Student: The target is the TubC N-terminal docking domain-containing protein from Selenomonas.

Target sequence: MKIKLEELATALGKSDILPGYVDLAEGRVIMLRDDWQDDAALEHALRLEDDFNRYVPLINICDSDEYGVMQAFAERQPATVCRQLKNALAGQGASLRFLQQVKQLQLRQAWDDFWHAHLIDAARFFCEENEIEYEE

Starting minibinder: SEEEDEGIEISPEHLERIEKRARQEAENLIHRAKVLGNEEEAAVLEENVEDIVQYNIEKLEKKRRAKLRAARLRREQ

This is the structural model for those sequences.
């Protein structure tokens, strides 16, 4: 079963909140519940992680990539806007301040498109590295 | 606690998968730097890739042991 890159990209965009896996038999993404107080959910996650030939765990793209992509987006803007966005990225709480500034500057759709394009590329690379068949 | 790690073992098969995953995470960082045009960052990451892989291995092993410990503890309740 081939996985659709759009489905995987959407799941990667949520990877900092929910653990997820590609199900190679179904060509789908499984996102687990965020409440680890449930014994069944924990045991389910362990069983998925044990089945190496069927379930491929997602990487946390948000933790690894988001800040760098925000910097790259800022670098592509005119100098005044670039400075404003880079100022928002300084220090703790960078993601929230960046997104607030992007909204205030009426750049939210441009940012969403840029981040989405990155997620699609990340999904493609993930599939290539894990030898997962995919469709655009 | 550290003492509750007694008897928590990661199988050799899982250790091999962890090493593979750790390397994939390091390669993803390099890929991201290259796609975004950050050549200096990509070169630094490439030069240090084995250190990054080792860091990721330790992180993933710690996460796996924590899950196994949590599952054991809850079964004991």

Tutor: Every effect on binding here is a prediction drawn from modeled structures, and nothing is measured.

Student: What does L68Q do? The binder's Leu68 only grazes the target's Leu46.

Tutor: Predicted binding is weaker, so the starting design remains the baseline, the best so far. Glutamine grazes Leu46 too, and the binder's Arg17 gains a hydrogen bond to the target's Phe52 backbone. These contacts don't explain the decline.

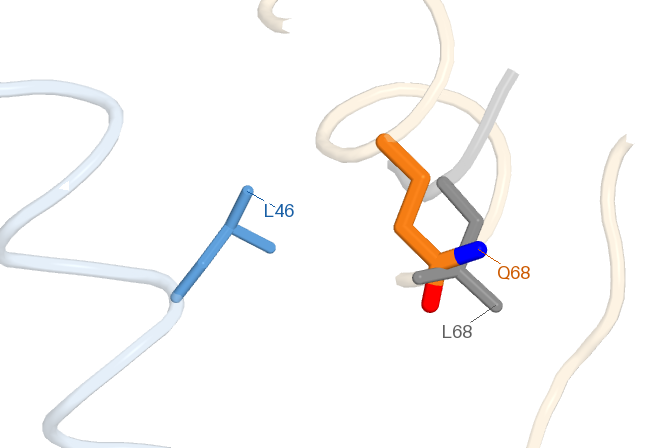
L68Q beside the target's Leu46, with the old side chain gray, the new one orange and target residues blue. Only one of the repeated predictions is pictured each time, with dashes for its possible hydrogen bonds; the text counts only contacts that most of the models share.

Student: And L36W+L68I+A70V? The binder's Leu36 rests on the target's Gly68 and Val69, while Leu68 and Ala70 skim target residues Leu46 and Leu42, respectively.

Tutor: This mutant is expected to be a much weaker binder. It has no reliable placement on the target, so its contacts are unknown. Tryptophan may be too bulky, and isoleucine and valine favor helices less, but no replacement can be singled out.

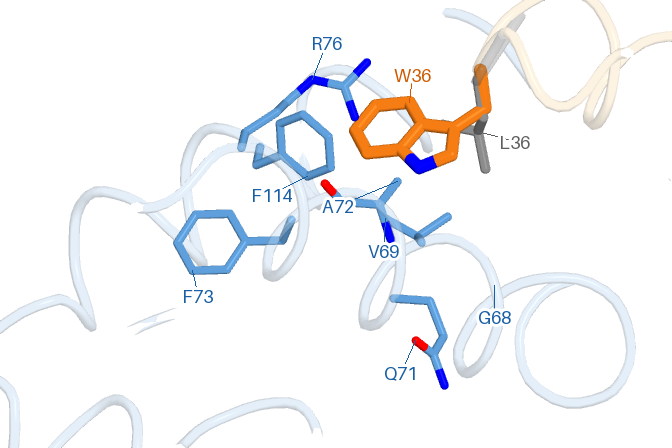
L36W overlaid on the baseline pose, near the target's Gly68, Val69 and Ala72.

Student: What about H14R+R17F+K67I? The binder's His14 hydrogen-bonds to the target's Asp50 and, like Arg17, leans on its Phe52. Lys67 lies along the target's Leu42 and Leu46 and forms a salt bridge with Glu49.

Tutor: Predicted affinity decreases sharply. Arg14 pairs with Glu49 and leaves Asp50, while Phe17 still meets Phe52. Ile67 contacts the target's Trp36, Ala45, Leu46 and Glu49 but has no charge to offer. Lost polar contacts may contribute, including one between the binder's Arg21 and the target's Leu58 backbone.

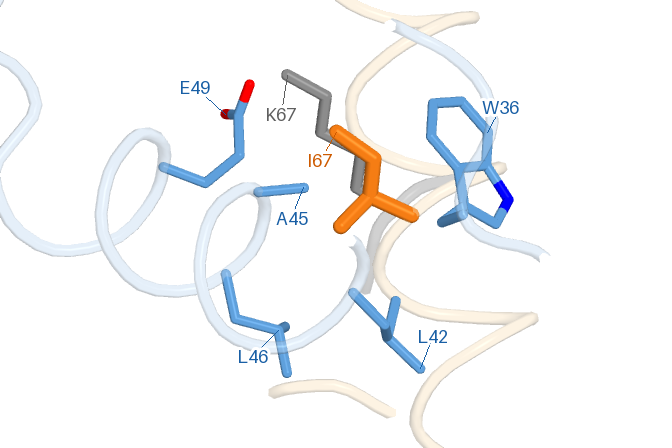
K67I in an overlay of both binders, with the target's Trp36, Leu46 and Glu49.

Student: How does A71G fare? The binder's Ala71, in its third helix, brushes the target's Leu42, Glu43 and Leu46.

Tutor: It is predicted to weaken binding. Glycine retains only a light touch on Leu42. Removing the methyl group probably costs a little packing and makes the helix less stable.

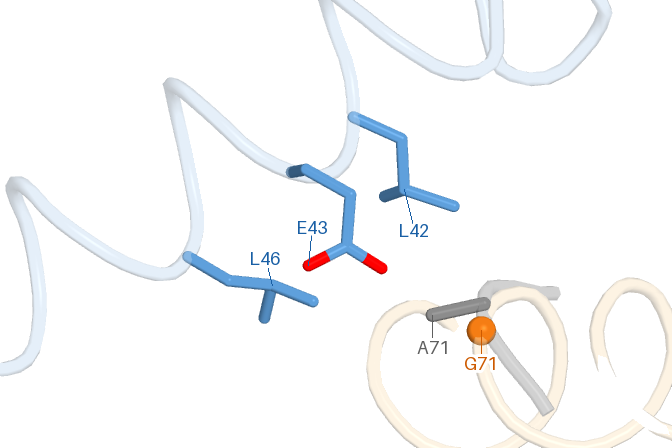
A71G opposite the target's Leu42, Glu43 and Leu46.

Student: In that same helix, Arg64 forms salt bridges with the target's Glu49 and Asp50. What happens with R64H?

Tutor: Predicted binding is weaker. Histidine just reaches Glu49, and both bridges vanish. This acidic patch seems to suit a long, positive side chain, whereas histidine is shorter and mostly neutral.

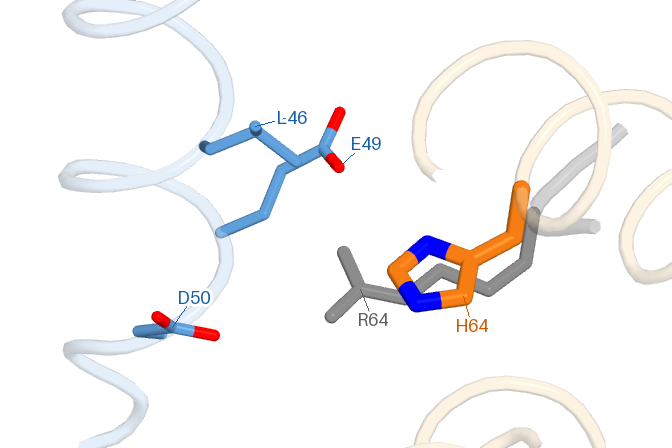
R64H with the target's Leu46, Glu49 and Asp50.

Student: And V35K, where the binder's Val35 sits against the target's Asp121?

Tutor: Predicted affinity is about the same, so the baseline stands. Lysine lies against Asp121 without forming a salt bridge, and the binder's His14 loses its hydrogen bond to the target's Asp50. A nearby opposite charge doesn't guarantee a gain.

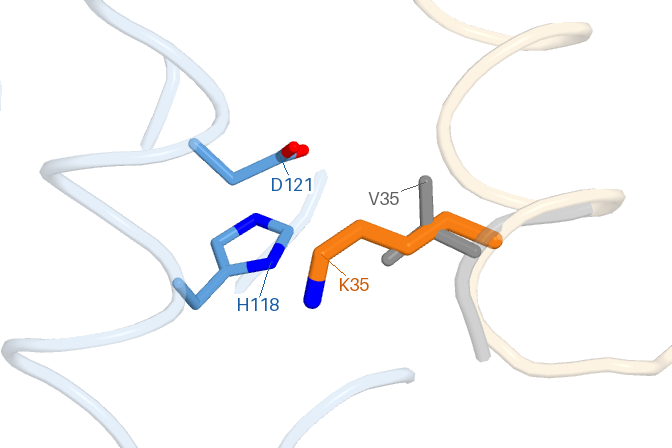
V35K near the target's His118 and Asp121.

Student: What of E25S+L36V+R64I? The binder's Glu25 grazes the target's Ile59, Leu36 covers its Gly68 and Val69, and Arg64 pairs with its Glu49 and Asp50.

Tutor: Predicted binding is far weaker, and the binder sits differently. Ser25 now meets the target's Ser64, Val36 moves to its Asp121, and Ile64 has no lasting contact. Losing arginine's salt bridges plausibly hurts, as with R64H, though the other replacements may share the blame.

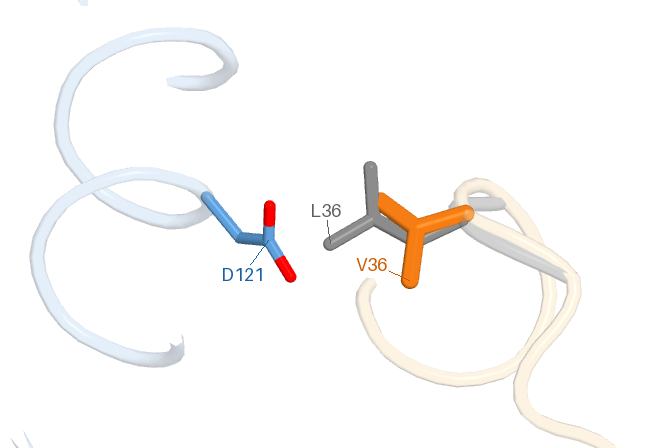
L36V in an overlay of both binders, with the target's Asp121.

Student: And E13W+H31N+A70N? The binder's Glu13 lies on the target's Phe52, and Ala70 skims its Leu42. His31 hydrogen-bonds to the target's Asp121 and rests on Phe125.

Tutor: A much weaker binder is expected, with a pose too uncertain to read contacts from. Losing the histidine ring, which offers both polar bonding and packing, could matter, but that is only a guess.

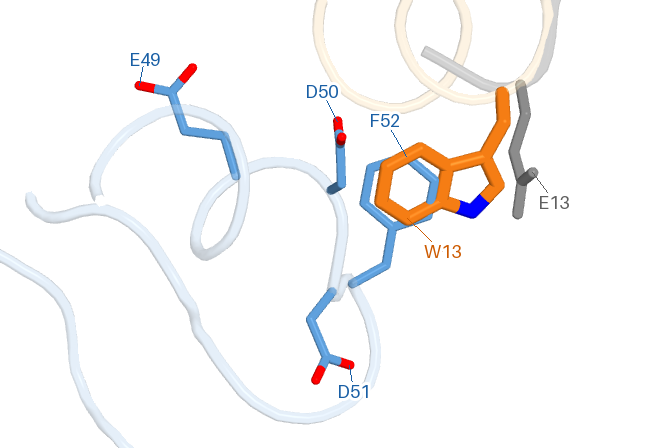
E13W overlaid on the baseline pose, near the target's Glu49, Asp50, Asp51 and Phe52.

Student: How about G7K+E27R+I57V? The binder's Gly7 and Ile57 have no regular target contact, and Glu27 lightly touches the target's Phe125.

Tutor: Predicted binding is stronger, and this mutant becomes the baseline with all three replacements. Arg27 lies against the target's Glu129 and forms a salt bridge with it, while Lys7 and Val57 stay off the interface. Turning a negative charge positive beside a glutamate is the likeliest reason, though the other replacements could help the fold.

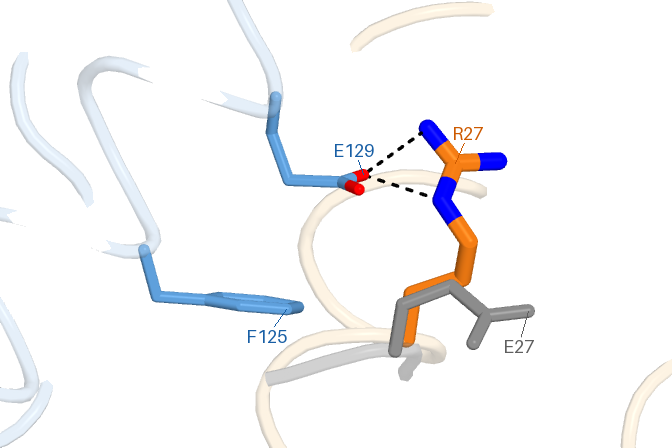
E27R with the target's Phe125 and Glu129.

Student: What does R21Q+E25D+L36K do? The binder's Arg21 spans the target's Pro57 and Ile59 and hydrogen-bonds to its Leu58 backbone. Glu25 now rests on Ile59, and Leu36 on the target's Gly68 and Val69.

Tutor: It is predicted to weaken binding. Lys36 keeps leucine's contacts and adds a salt bridge to the target's Asp65. However, Gln21 retains only Pro57, and Asp25 hardly reaches Ile59. Shortening those side chains may cost more than the bridge supplies.

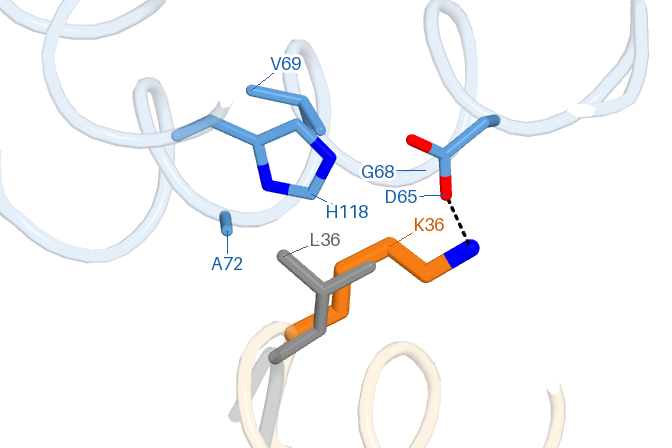
L36K with the target's Asp65, Gly68 and Val69.

Student: And R17K+R21Y+E25N? The binder's Arg17 leans on the target's Phe52, while Arg21 and Glu25 hold the stretch from its Pro57 to Ile59.

Tutor: Predicted affinity decreases. Lys17 keeps Phe52, Tyr21 covers Pro57 and Ile59, and Asn25 hydrogen-bonds to the target's backbone at Ile59 and Asn60. The bond to Leu58 is missing again, which may matter, although the binder's His14 also lets go of the target's Asp50.

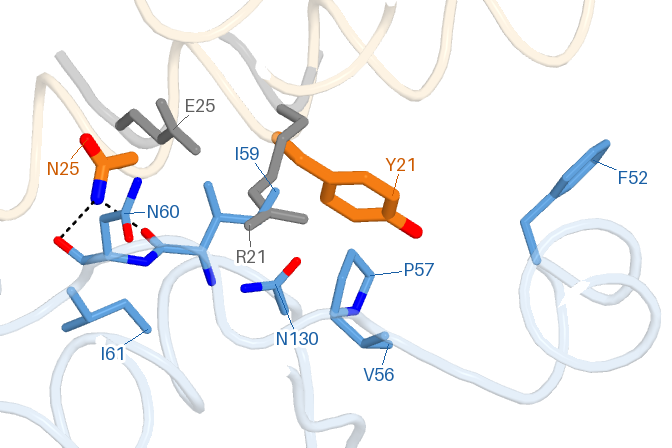
R21Y and E25N around the target's Pro57, Ile59 and Asn60.

Student: What about R17Q+R27E+N28D? The binder's Arg17 touches the target's Phe52, Arg27 pairs with its Glu129, and Asn28 sits on its Ile59.

Tutor: Predicted binding is weaker. Gln17 still meets Phe52, and Asp28 contacts Ile59 and the target's Phe125, but Glu27 only brushes Phe125 and Glu129. The salt bridge is gone, and the binder is more negative against an acidic target. That fits a role for Arg27 without isolating it.

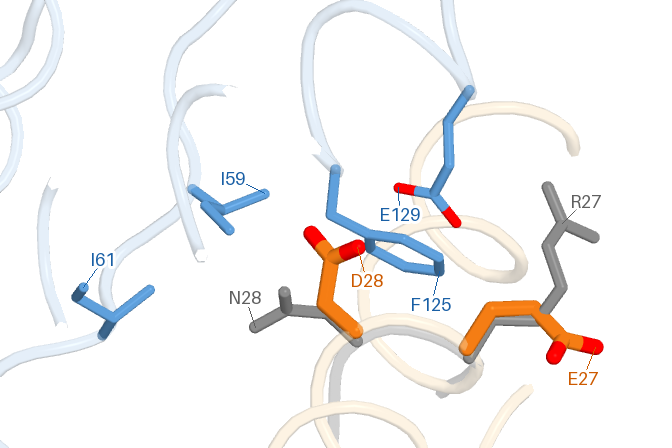
N28D and R27E near the target's Ile59, Ile61, Phe125 and Glu129.

Student: And N28Y alone? The binder's Asn28, in its second helix, rests on the target's Ile59.

Tutor: Predicted affinity increases, and Tyr28 joins the baseline. It nestles among the target's Ile59, Ile61, Asp65, Ala122 and Phe125, and hydrogen-bonds to Asp65 and His118. The ring probably fills hydrophobic space that asparagine leaves empty, while the hydroxyl finds polar partners. The binder's Arg27 loses some packing but keeps its salt bridge.

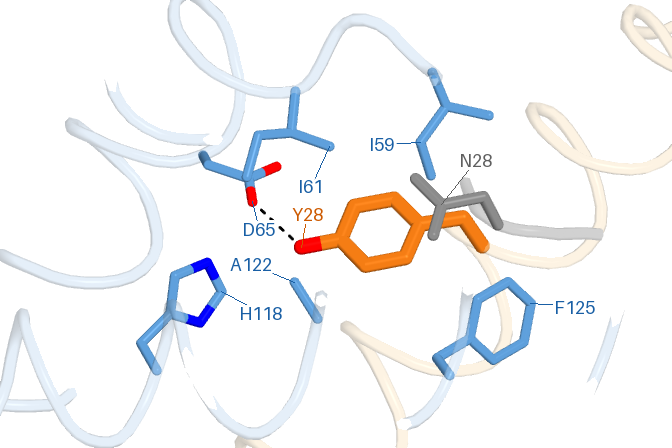
N28Y among the target's Ile59, Ile61, Asp65, His118, Ala122 and Phe125.

Student: The binder's Ala70 now touches the target's Trp36. What does A70L do?

Tutor: Predicted binding is essentially unchanged, so alanine stays. Leucine reaches both Trp36 and the target's Leu42, but the binder's Lys67 slips off the target's Leu46. One contact may simply offset the other.

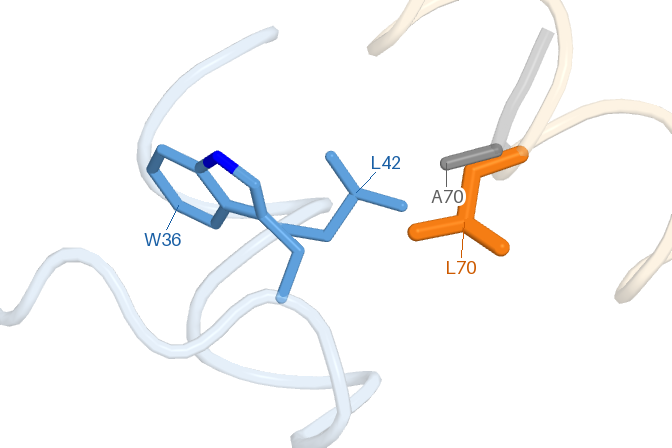
A70L with the target's Trp36 and Leu42.

Student: And E61Q? The binder's Glu61 has no consistent contact with the target.

Tutor: The mutant is expected to bind about as well, and the baseline holds. Glutamine makes no lasting contact either, so this charge is probably too remote to matter much.

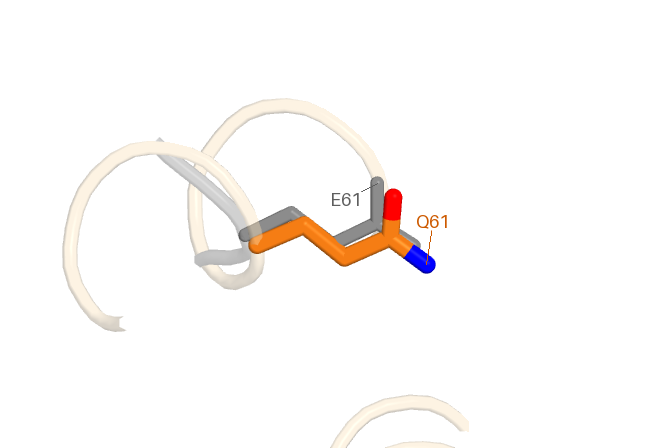
E61Q, with no target residue close enough to be drawn.

Student: What about R74L? The binder's Arg74 hydrogen-bonds to the target's backbone at Trp36 and Gln37 and forms a salt bridge with Asp39.

Tutor: Predicted affinity hardly moves, and arginine stays. Leucine merely rests on Asp39, with none of those polar bonds. Near the binder's end, they may be exposed to water, which competes for them and lowers their value.

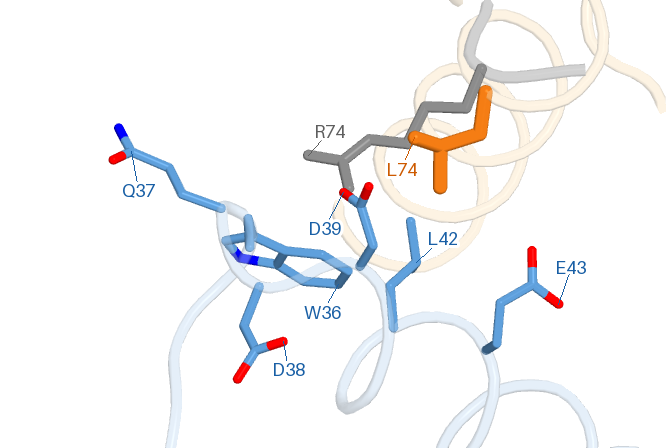
R74L beside the target's Trp36, Gln37 and Asp39.

Student: And V35Y? In this baseline, the binder's Val35 just skims the target's Arg76 and Asp121.

Tutor: No real change in binding is predicted, so valine remains. Tyrosine lies against the target's His118 and Asp121, while the binder's Lys67 loses touch with the target's Leu46. Together with V35K, this suggests a tolerant position where extra bulk buys little.

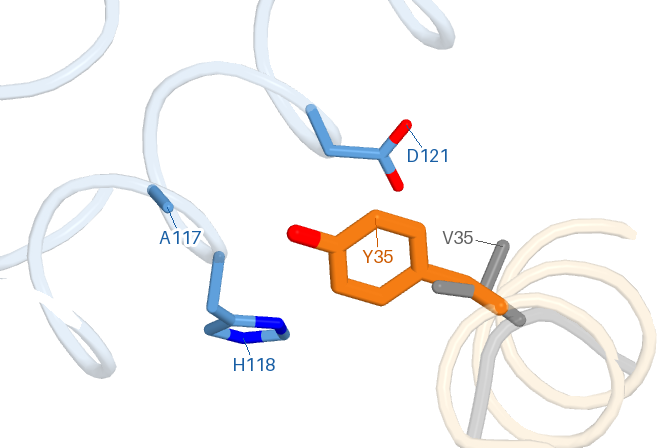
V35Y near the target's Ala117, His118 and Asp121.

Student: How does R74F fare, given the binder arginine's bonds to the target's Trp36, Gln37 and Asp39?

Tutor: Predicted binding is similar, and the baseline is kept. Phenylalanine spreads over the target's loop from Trp36 to Asp39 and reaches Leu42. Packing might stand in for the polar bonds, but since leucine does as well with less, the position more likely contributes little.

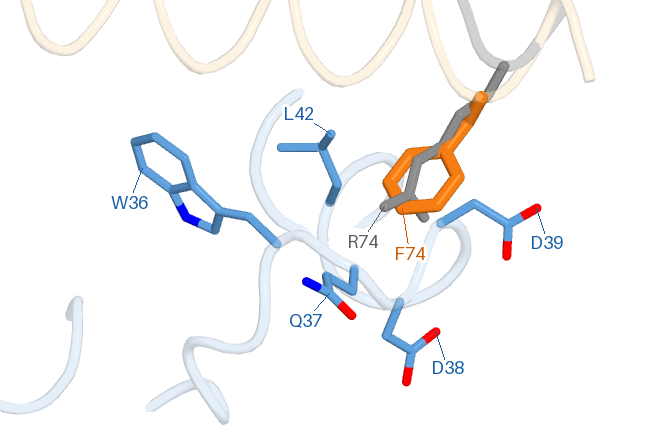
R74F with the target's Trp36, Gln37, Asp38, Asp39 and Leu42.

Student: And K63L, where the binder's Lys63 grazes the target's Trp36?

Tutor: Predicted affinity stays level, so lysine is retained. Leucine also only grazes Trp36, probably too far away to bury much surface. The binder's His14 and Lys67 lose some packing at no evident cost.

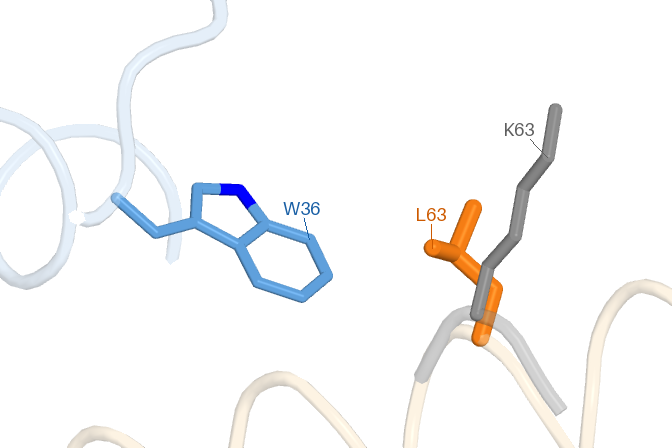
K63L near the target's Trp36.

Student: Which design comes out best overall?

Tutor: The one carrying G7K+E27R+N28Y+I57V. Its predicted binding is far stronger than the starting design's, and its interface is modeled with confidence.

Final sequence: SEEEDEKIEISPEHLERIEKRARQEARYLIHRAKVLGNEEEAAVLEENVEDIVQYNVEKLEKKRRAKLRAARLRREQ

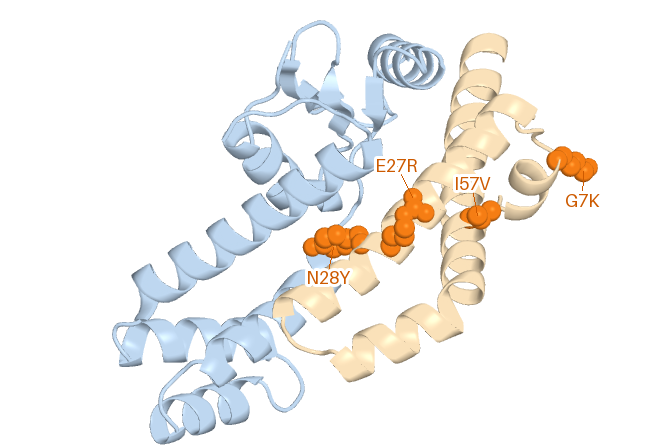
The whole final complex, with the target pale blue, the binder pale orange and side chains that differ from the start as orange spheres.

Student: So what does this target want from a binder?

Tutor: The predictions favor a binder whose second and third helices combine hydrophobic packing with well-placed positive charges. The clearest gain is tyrosine at binder position 28, with its ring among the target's Ile59, Ile61, Ala122 and Phe125 and hydrogen bonds to Asp65 and His118. They also favor arginine at 64 for the target's Glu49 and Asp50, and probably at 27 for its Glu129.

The binder's His14, Arg21, His31, Leu36 and Lys67 look worth keeping, though they change only alongside other residues. The histidines combine packing with hydrogen bonds to target aspartates, Arg21 reaches the target's Leu58 backbone, Leu36 covers its Val69, and Lys67 offers both a long nonpolar stem and a charge for Glu49. Binder positions 35, 61, 63, 70 and 74 tolerate their single replacements without predicted gain. The predictions argue against glycine at 71, glutamine at 68, giving up the long positive side chain at 64 and, less certainly, acids at 27 and 28.